# Tuning a minibinder against a Streptomyces DUF2797 protein

The target is a DUF2797 domain-containing protein from Streptomyces, possibly just one domain of it: MRGHPCPVRGVLDSRTTGGLCAECGRLDRMASIAADTLSDDPRVFRVYLAWFGPGLVKVGITAEERGGTRLLEQGAVAYTWLGRGALMAARRTEAVLGAALGLPDRIPYAAKRAARGHLPGPGARRSAVEALYGDAVRVGGWGETLERLPLDVQDRGEVFGLLRLGRLDGVVRALAAGCVVRGTLLAVAGPDLHLRLPEGRHVVLDSRLVAGWELVRAGAGDGPEPAVEPVGAEEQDGLF

The starting minibinder has 65 residues: MDKYDKIIFDMKLKGKGPNLDVGKFYELVHKAYAADDEELKKIVKEMKREYSKYGIDVIPPSEMN

Predicted structure:
């Protein structure tokens, strides 16, 4: 029998359930439950793993009523839920997983955009998310009151139009009054509209740049087109 | 036959003005690509009604020849 308190109480790991006497285990769970319920926010939150491309993974949380909308907004190509519960339990779990798995809380849009042009197939994307889920569930220190959710890989590659998306040629960085955006929609991921321009280039328009503009149908001869910053040729070779 | 190839942008930015609800546009596009044939018809009709004025055309396959 171990006495009160246990020396490892401050570290919640996989041994907490297996390395403590019944009384120390009960006290540890009670302390963790109290910490997990300190927030006044009554909403249920979900913890997720989001995959944007090889090596581009984050852990995050979102209010449950947002559901998959949060993942759409970020342009997550694939994801799985990990758990649900009170805000502080979700935040604790997010922090622990981010630290243990070395995952960032943000991935730059430039990195996401570059990856979309050469994503691996759906089977490889599923396998990557499954492996990450397996790693995540083995990490100790999750919020004690967080309900664990089963692996359920959601894949948005086809829905986003990414199956046929090729190498990115450029990015529209700014818009000005009088300019005209022409093109065929290739894909929609997060805020990004992937367009094929009439001259054949694949460019991204961040649709948040369009917000606040009065938009009308262009007339024949209207212009100019917006400035496009090209993606460098050296970056193409460096993607092996 | 790619559903995204049926959406063509021909948009002019005039000046500051009423916002396009980009979130709703995205929702409709994503729903269209998940929809069965009957739901797709409804979504395409809504998109044509709501977005044509912005220079965003949704073209059915019979018009893409």
């Amino acid at each position: 029998m171990r006495g009160h308190p246990c020396p490892v109480r401050g570290v919640l790991d996989s041994r907490t359930t297996g390395g403590l006497c019944a009384e120390c285990g009960r006290l540890d769970r009670m302390a963790s439950i109290a910490a997990d319920t300190l927030s006044d926010d009554p909403r249920v939150f979900r913890v997720y793993l989001a995959w944007f491309g090889p090596g581009l993974v984050k852990v995050g949380i979102t209010a449950e009523e947002r559901g998959g909308t949060r993942l759409l907004e970020q342009g997550a190509v694939a994801y799985t839920w990990l758990g649900r519960g009170a805000l502080m339990a979700a935040r604790r779990t997010e922090a622990v997983l981010g630290a243990a798995l070395g995952l960032p809380d943000r991935i730059p849009y430039a990195a996401k955009r570059a990856a979309r042009g050469h994503l691996p197939g759906p089977g490889a994307r599923r396998s990557a998310v499954e492996a990450l889920y397996g790693d995540a569930v083995r990490v100790g220190g999750w919020g004690e009151t967080l309900e664990r959710l089963p692996l359920d890989v959601q894949d948005r590659g086809e829905v986003f139009g990414l199956l046929r998306l090729g190498r990115l040629d450029g990015v529209v960085r700014a818009l000005a009054a009088g300019c005209v955006v022409r093109g065929t929609l290739l894909a929609v991921a997060g805020p990004d509209l992937h367009l094929r321009l009439p001259e054949g280039r694949h460019v991204v328009l961040d649709s948040r740049l369009v917000a606040g503009w009065e938009l009308v149908r262009a007339g024949a001869g209207d212009g100019p087109e917006p400035a496009v910053e090209p993606v460098g040729a050296e970056e193409q070779d460096g993607l092996f | 036959m790619d559903k995204y190839d049926k959406i063509i942008f021909d948009m002019k930015l005039k000046g500051k003005g009423p916002n396009l609800d980009v979130g709703k546009f995205y929702e409709l596009v994503h729903k269209a690509y998940a929809a069965d044939d009957e739901e797709l018809k409804k979504i395409v009709k809504e998109m044509k009604r709501e977005y044509s004025k912005y220079g965003i055309d949704v073209i059915p396959p019979s018009e893409m020849n």

The site consists mostly of target strands. The binder's first strand makes backbone hydrogen bonds with two stretches of the target, Gly178 to Leu185 and Glu214 to Ala218. Its first helix lies over a largely hydrophobic target patch around Val159, Phe160 and Val188, while its second helix meets target Leu215 and Arg217.

All structures and binding changes here are computed predictions, with no measurement to confirm them. Each design is built from, and compared with, the best one so far, called the parent.

## Design 1: p.Tyr4Lys

Q: What is p.Tyr4Lys likely to do to binding?

A: Likely very little, so the starting design remains the parent. Tyr4, in the binder's opening loop, only grazes target Leu185, and lysine instead grazes target Glu158. Opposite charges could attract here, but no salt bridge appears.

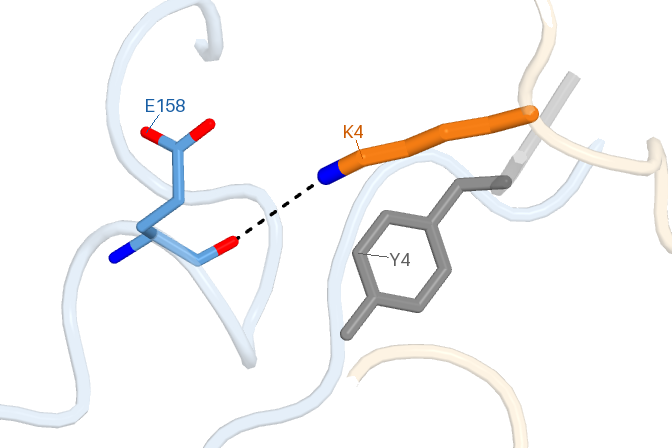
The p.Tyr4Lys mutation near target Glu158, with the old binder overlaid on the new pose, the old side chain gray, the new one orange and the target blue. Throughout, dashed lines are the polar contacts of just the one model drawn; the text counts only contacts that most of the models share.

## Design 2: p.Asp2Lys/p.Pro18Ser/p.Tyr54Val

Q: Does the p.Asp2Lys/p.Pro18Ser/p.Tyr54Val variant gain or lose affinity?

A: It is predicted to gain affinity and becomes the parent. In the binder's loops, position 2 gives up a faint contact with target Arg164, and Ser18 hydrogen-bonds to the backbone of target Ala211, where proline only brushed Trp213 and Glu214. In the second helix, Val54 rests on target Leu215 as tyrosine did.

Binder Gly17 also gains a backbone bond to target Trp213, and binder Asn19 settles against Leu215. Removing a rigid proline may let this loop fit better, but no single mutation can take the credit.

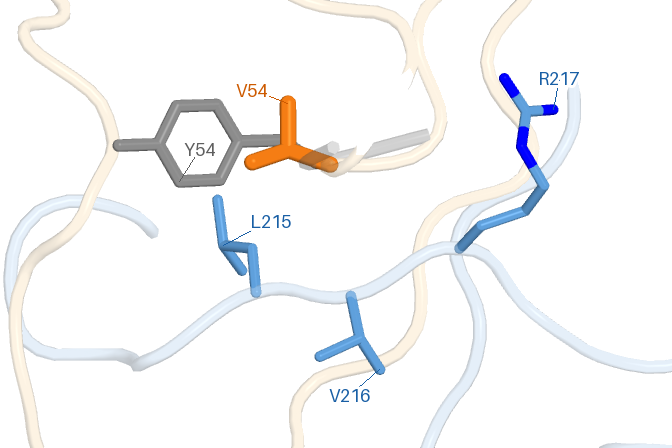
The p.Tyr54Val mutation beside target Leu215, Val216 and Arg217.

## Design 3: p.Val54Trp

Q: Is p.Val54Trp likely to harm binding?

A: Yes, it is likely harmful, and valine stays. Tryptophan still lies against target Leu215, but binder His30 and Ser52 lose hydrogen bonds to target Val188 and Arg217, respectively, and binder Tyr33 leaves target Gly161. The bulky ring may nudge both helices out of position.

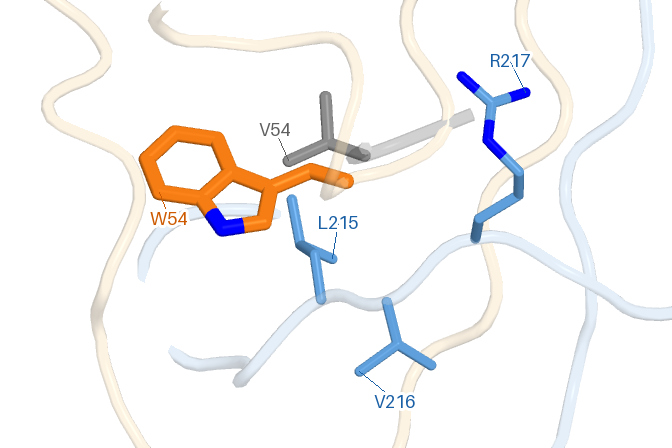
The p.Val54Trp mutation with target Leu215, Val216 and Arg217.

## Design 4: p.Gly17Ala

Q: Would p.Gly17Ala be preferred over the parent for engaging the target?

A: No, the parent is predicted to bind far better and is kept. Binder Gly17, in the loop after the first strand, makes backbone hydrogen bonds with target Gly212 and Trp213. Alanine keeps the Gly212 bond but trades Trp213 for Glu214. Glycine can adopt backbone angles that strain other residues, and this loop may need them.

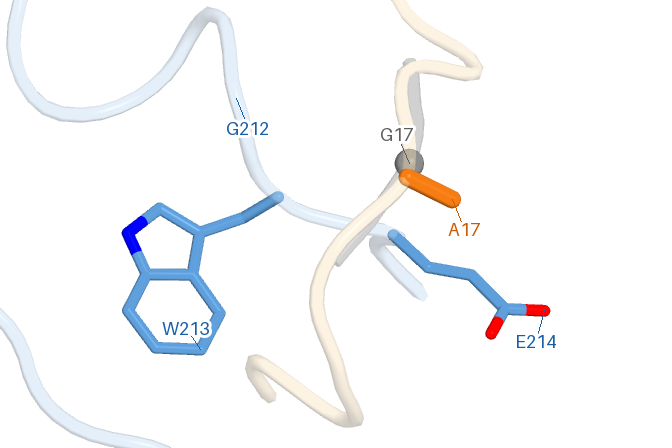
The p.Gly17Ala mutation beside target Gly212, Trp213 and Glu214.

## Design 5: p.Gly17Tyr

Q: How is p.Gly17Tyr likely to affect binding?

A: It likely diminishes it, so glycine stays. The loop's bonds to target Gly212 and Trp213 give way to a backbone bond with Glu214. Binder Lys16 and Ser18 gain packing nearby, but Asn19 leaves target Leu215 and Ser52 loses a hydrogen bond to target Arg217. Since tyrosine costs less than the much smaller alanine, backbone geometry seems a better explanation than size.

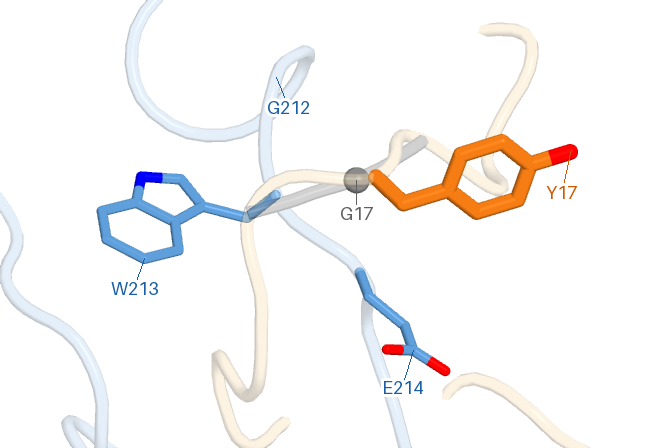
The p.Gly17Tyr mutation with target Gly212, Trp213 and Glu214.

## Design 6: p.Tyr26Ile

Q: Does affinity rise or fall with p.Tyr26Ile?

A: Predicted affinity rises, making this the new parent. Tyr26, in the binder's first helix, covers target Val188 and Gly190 and hydrogen-bonds to the latter's backbone. Isoleucine keeps only the Val188 contact. A compact aliphatic side chain may sit more comfortably against valine, though the contacts alone do not explain the gain.

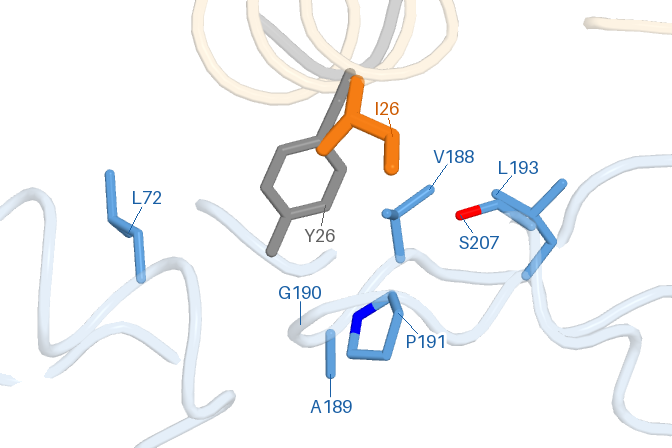
The p.Tyr26Ile mutation among target residues including Val188, Gly190, Pro191 and Leu193.

## Design 7: p.Tyr4Val/p.Gly15Phe/p.Ile56Gln

Q: Is p.Tyr4Val/p.Gly15Phe/p.Ile56Gln likely to hurt binding?

A: Yes, likely a great deal, and the parent stands. In the parent, Tyr4 has no stable partner, first-strand Gly15 bonds to the backbone of target Glu214, and second-strand Ile56 skims target Arg217. The variant cannot be placed reliably on the target, so its contacts are unknown. Phenylalanine might disturb the strand pairing, but any of these mutations could be responsible.

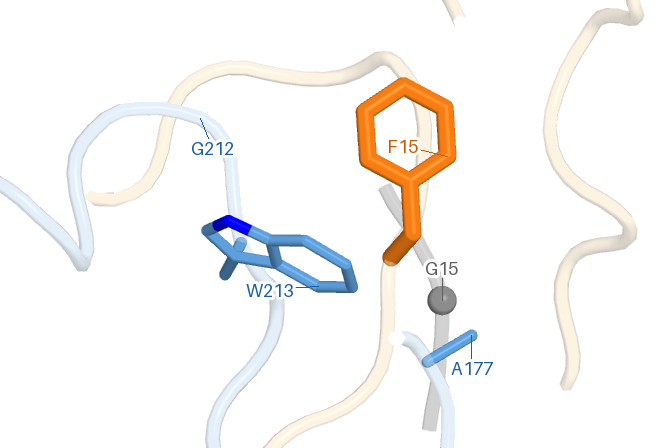
The p.Gly15Phe mutation with target Ala177, Gly212 and Trp213.

## Design 8: p.Met1Arg/p.Lys12Leu/p.Val22Met

Q: Would p.Met1Arg/p.Lys12Leu/p.Val22Met be favored over the parent?

A: No, its modelled binding is much weaker, and it is dropped. Leu12 preserves the binder strand's packing and its backbone bond to target Val216, but without a charge it loses the salt bridge to target Asp222. Binder position 1 loses a glancing contact with target Arg164. In the first helix, Met22 keeps target Ser207 and swaps Ala211 for Val210.

Further along that helix, Ile26 and His30 lose contacts with the target's Val159 and Val188 patch. The missing charge and a displaced helix are both plausible causes.

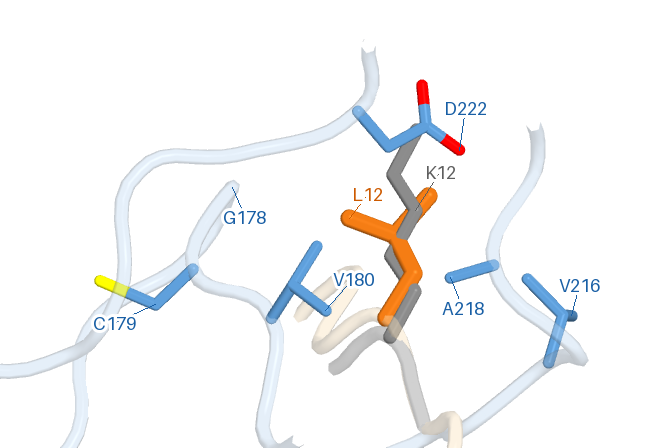
The p.Lys12Leu mutation near target Val180, Val216, Ala218 and Asp222.

## Design 9: p.Asp5Pro

Q: What should we expect p.Asp5Pro to do to binding?

A: It likely enhances it, and this design becomes the parent. Neither residue at this binder loop position holds a lasting target contact. Elsewhere, binder Phe25 gains packing against target Leu185 as Phe9 loses it, and binder Tyr33 gains hydrogen bonds to target Arg164 and the Leu186 backbone. Proline may act indirectly, stiffening the loop in a way that helps seat the first helix.

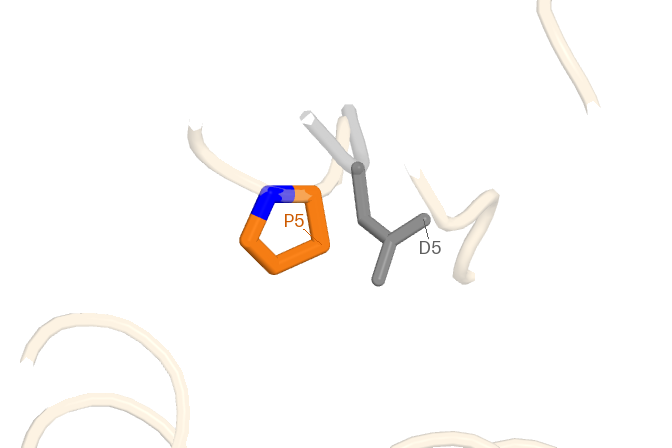
The p.Asp5Pro mutation, with no target residue near enough to draw.

## Design 10: p.Ser52Lys

Q: Does the p.Ser52Lys variant gain or lose affinity?

A: Neither; predicted affinity is about the same, and the parent stays. Ser52, in the binder's second helix, hydrogen-bonds to target Arg217 through both backbone and side chain. Lysine keeps only the backbone bond, suggesting that the serine hydroxyl adds little.

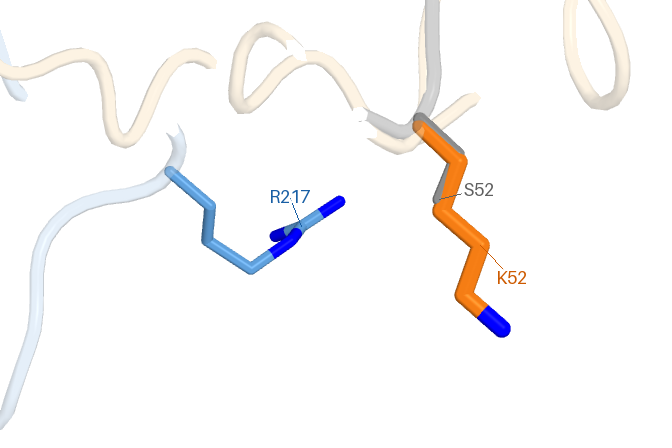
The p.Ser52Lys mutation beside target Arg217.

## Design 11: p.Ile56Asp

Q: Is p.Ile56Asp likely to be harmful?

A: Yes, the predicted loss is large, so isoleucine stays. Aspartate turns a light touch on target Arg217 into a salt bridge, and the binder's first strand gains some packing. However, binder Tyr4 loses its hold on target Glu158, Gly161 and Arg164. Isoleucine suits strands much better than aspartate does, so it may support the binder's own fold in a way that a salt bridge cannot replace.

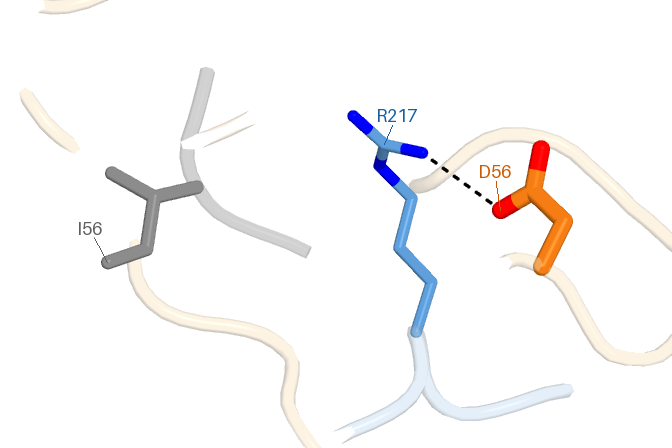
The p.Ile56Asp mutation near target Arg217, with the old binder overlaid on the new pose.

## Design 12: p.Leu13Gly

Q: Would p.Leu13Gly engage the target better than the parent?

A: No, they are expected to bind about equally, and leucine is retained. Binder Leu13, in the first strand, nestles against target Leu175, Cys179, Trp213 and Leu215. Glycine loses this packing but keeps the backbone bonds to target Gly178 and Cys179, while binder Lys12 gains contact with Gly178. Strand pairing may suffice here, though the contacts do not fully explain such tolerance.

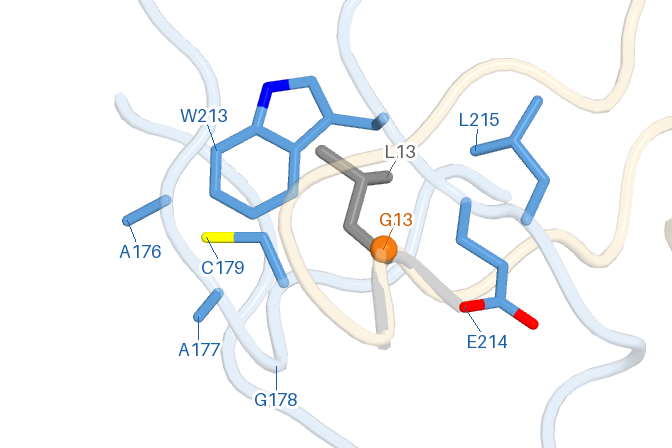
The p.Leu13Gly mutation among target Gly178, Cys179, Trp213 and Leu215.

## Design 13: p.Tyr4Ser/p.Lys16Thr/p.Tyr33Ile

Q: What is the likely effect of p.Tyr4Ser/p.Lys16Thr/p.Tyr33Ile?

A: Binding likely weakens, so the parent is kept. Binder Ser4 loses tyrosine's contacts with target Glu158, Gly161 and Arg164. At the first strand's end, Thr16 only brushes target Trp213 and its neighbors, where lysine lay against the tryptophan. In the first helix, Ile33 keeps target Val159 but loses Phe160, Gly161 and the hydrogen bonds to Arg164 and Leu186.

Binder Phe25 and His30 also lose contacts, although Phe9 regains target Leu185. Tyrosine's long reach and polar tip may suit this patch, but the mutations' effects cannot be separated.

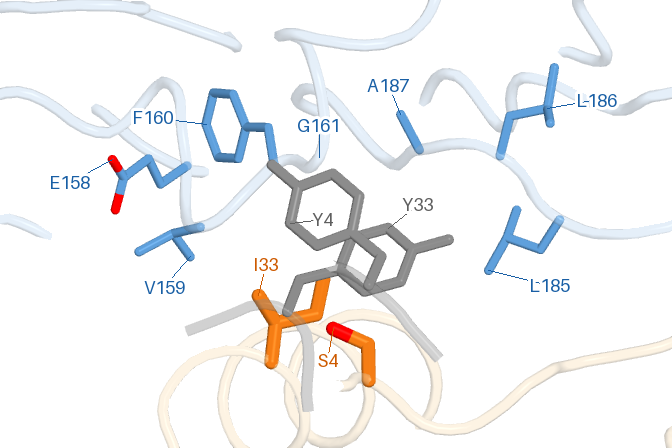
The p.Tyr4Ser/p.Tyr33Ile mutations around target Glu158 to Gly161 and Leu185 to Ala187.

## Design 14: p.Phe9Met/p.Asp10Thr/p.Ser18Gln

Q: Is affinity gained or lost with p.Phe9Met/p.Asp10Thr/p.Ser18Gln?

A: Neither; computed affinity is roughly conserved, and the parent stands. In the binder's first strand, Met9 loses packing against target Val181, Leu193 and Leu195, and Thr10 loses the salt bridge to target Arg182. Their backbone bonds to target Gly183 and Ala218 survive, which may be what matters. In the loop, Gln18 makes only slight contacts, as serine does in this parent.

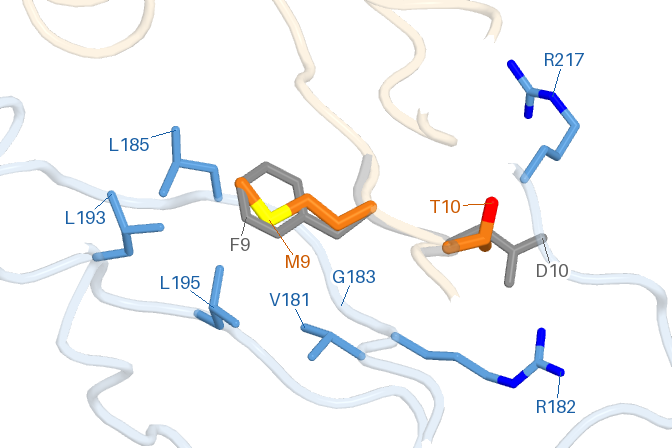
The p.Phe9Met/p.Asp10Thr mutations near target Val181, Arg182, Gly183 and Leu193, with the old binder overlaid on the new pose.

## Design 15: p.Phe9Ile

Q: Is p.Phe9Ile likely to impair binding?

A: No, it is likely neutral, and phenylalanine stays. Isoleucine keeps target Val181 and the backbone bond to Gly183 but no longer reaches Leu193 or Leu195. Binder residues Asp10 to Lys12 pick up extra packing, which may compensate for the missing ring.

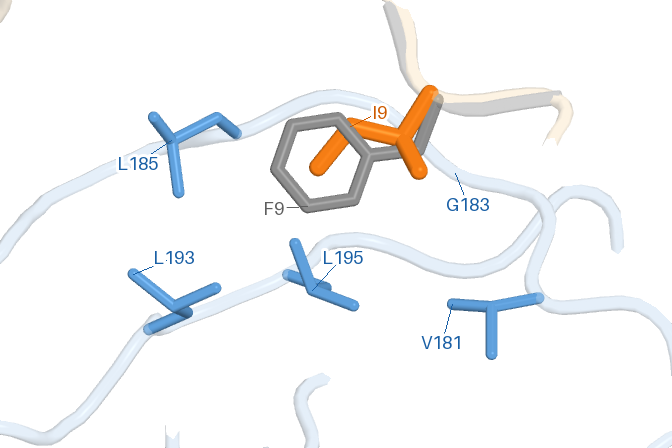
The p.Phe9Ile mutation with target Val181, Gly183, Leu185, Leu193 and Leu195.

## What this target wants

The overall best is design 9, predicted to bind far better than the start. It carries p.Asp2Lys/p.Asp5Pro/p.Pro18Ser/p.Tyr26Ile/p.Tyr54Val.

Its sequence is: MKKYPKIIFDMKLKGKGSNLDVGKFIELVHKAYAADDEELKKIVKEMKREYSKVGIDVIPPSEMN

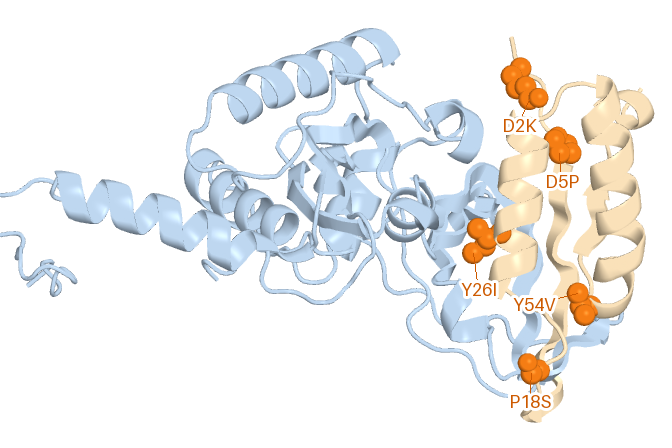
The final complex, with the target pale blue, the binder pale orange and side chains that differ from the start as orange spheres.

The predictions favor a binder strand, from Ile7 to Gly15, that pairs with the target's backbone and leads into a glycine at position 17. Side chains at binder positions 9, 10 and 13 appear forgiving while that pairing holds. Lysine at 12, opposite target Asp222, and glycine at 15 are prudent to keep, though each is changed only alongside other mutations.

On the binder's helices, the predictions favor compact hydrophobic residues: isoleucine at 26 against target Val188, and valine at 54 against target Leu215. They also favor proline at binder position 5 and, less certainly, tyrosines at 4 and 33 facing the target's Glu158 to Arg164 stretch.

They argue against replacing binder Gly17, putting tryptophan at 54, or trading Ile56 for aspartate, even though that trade adds a salt bridge.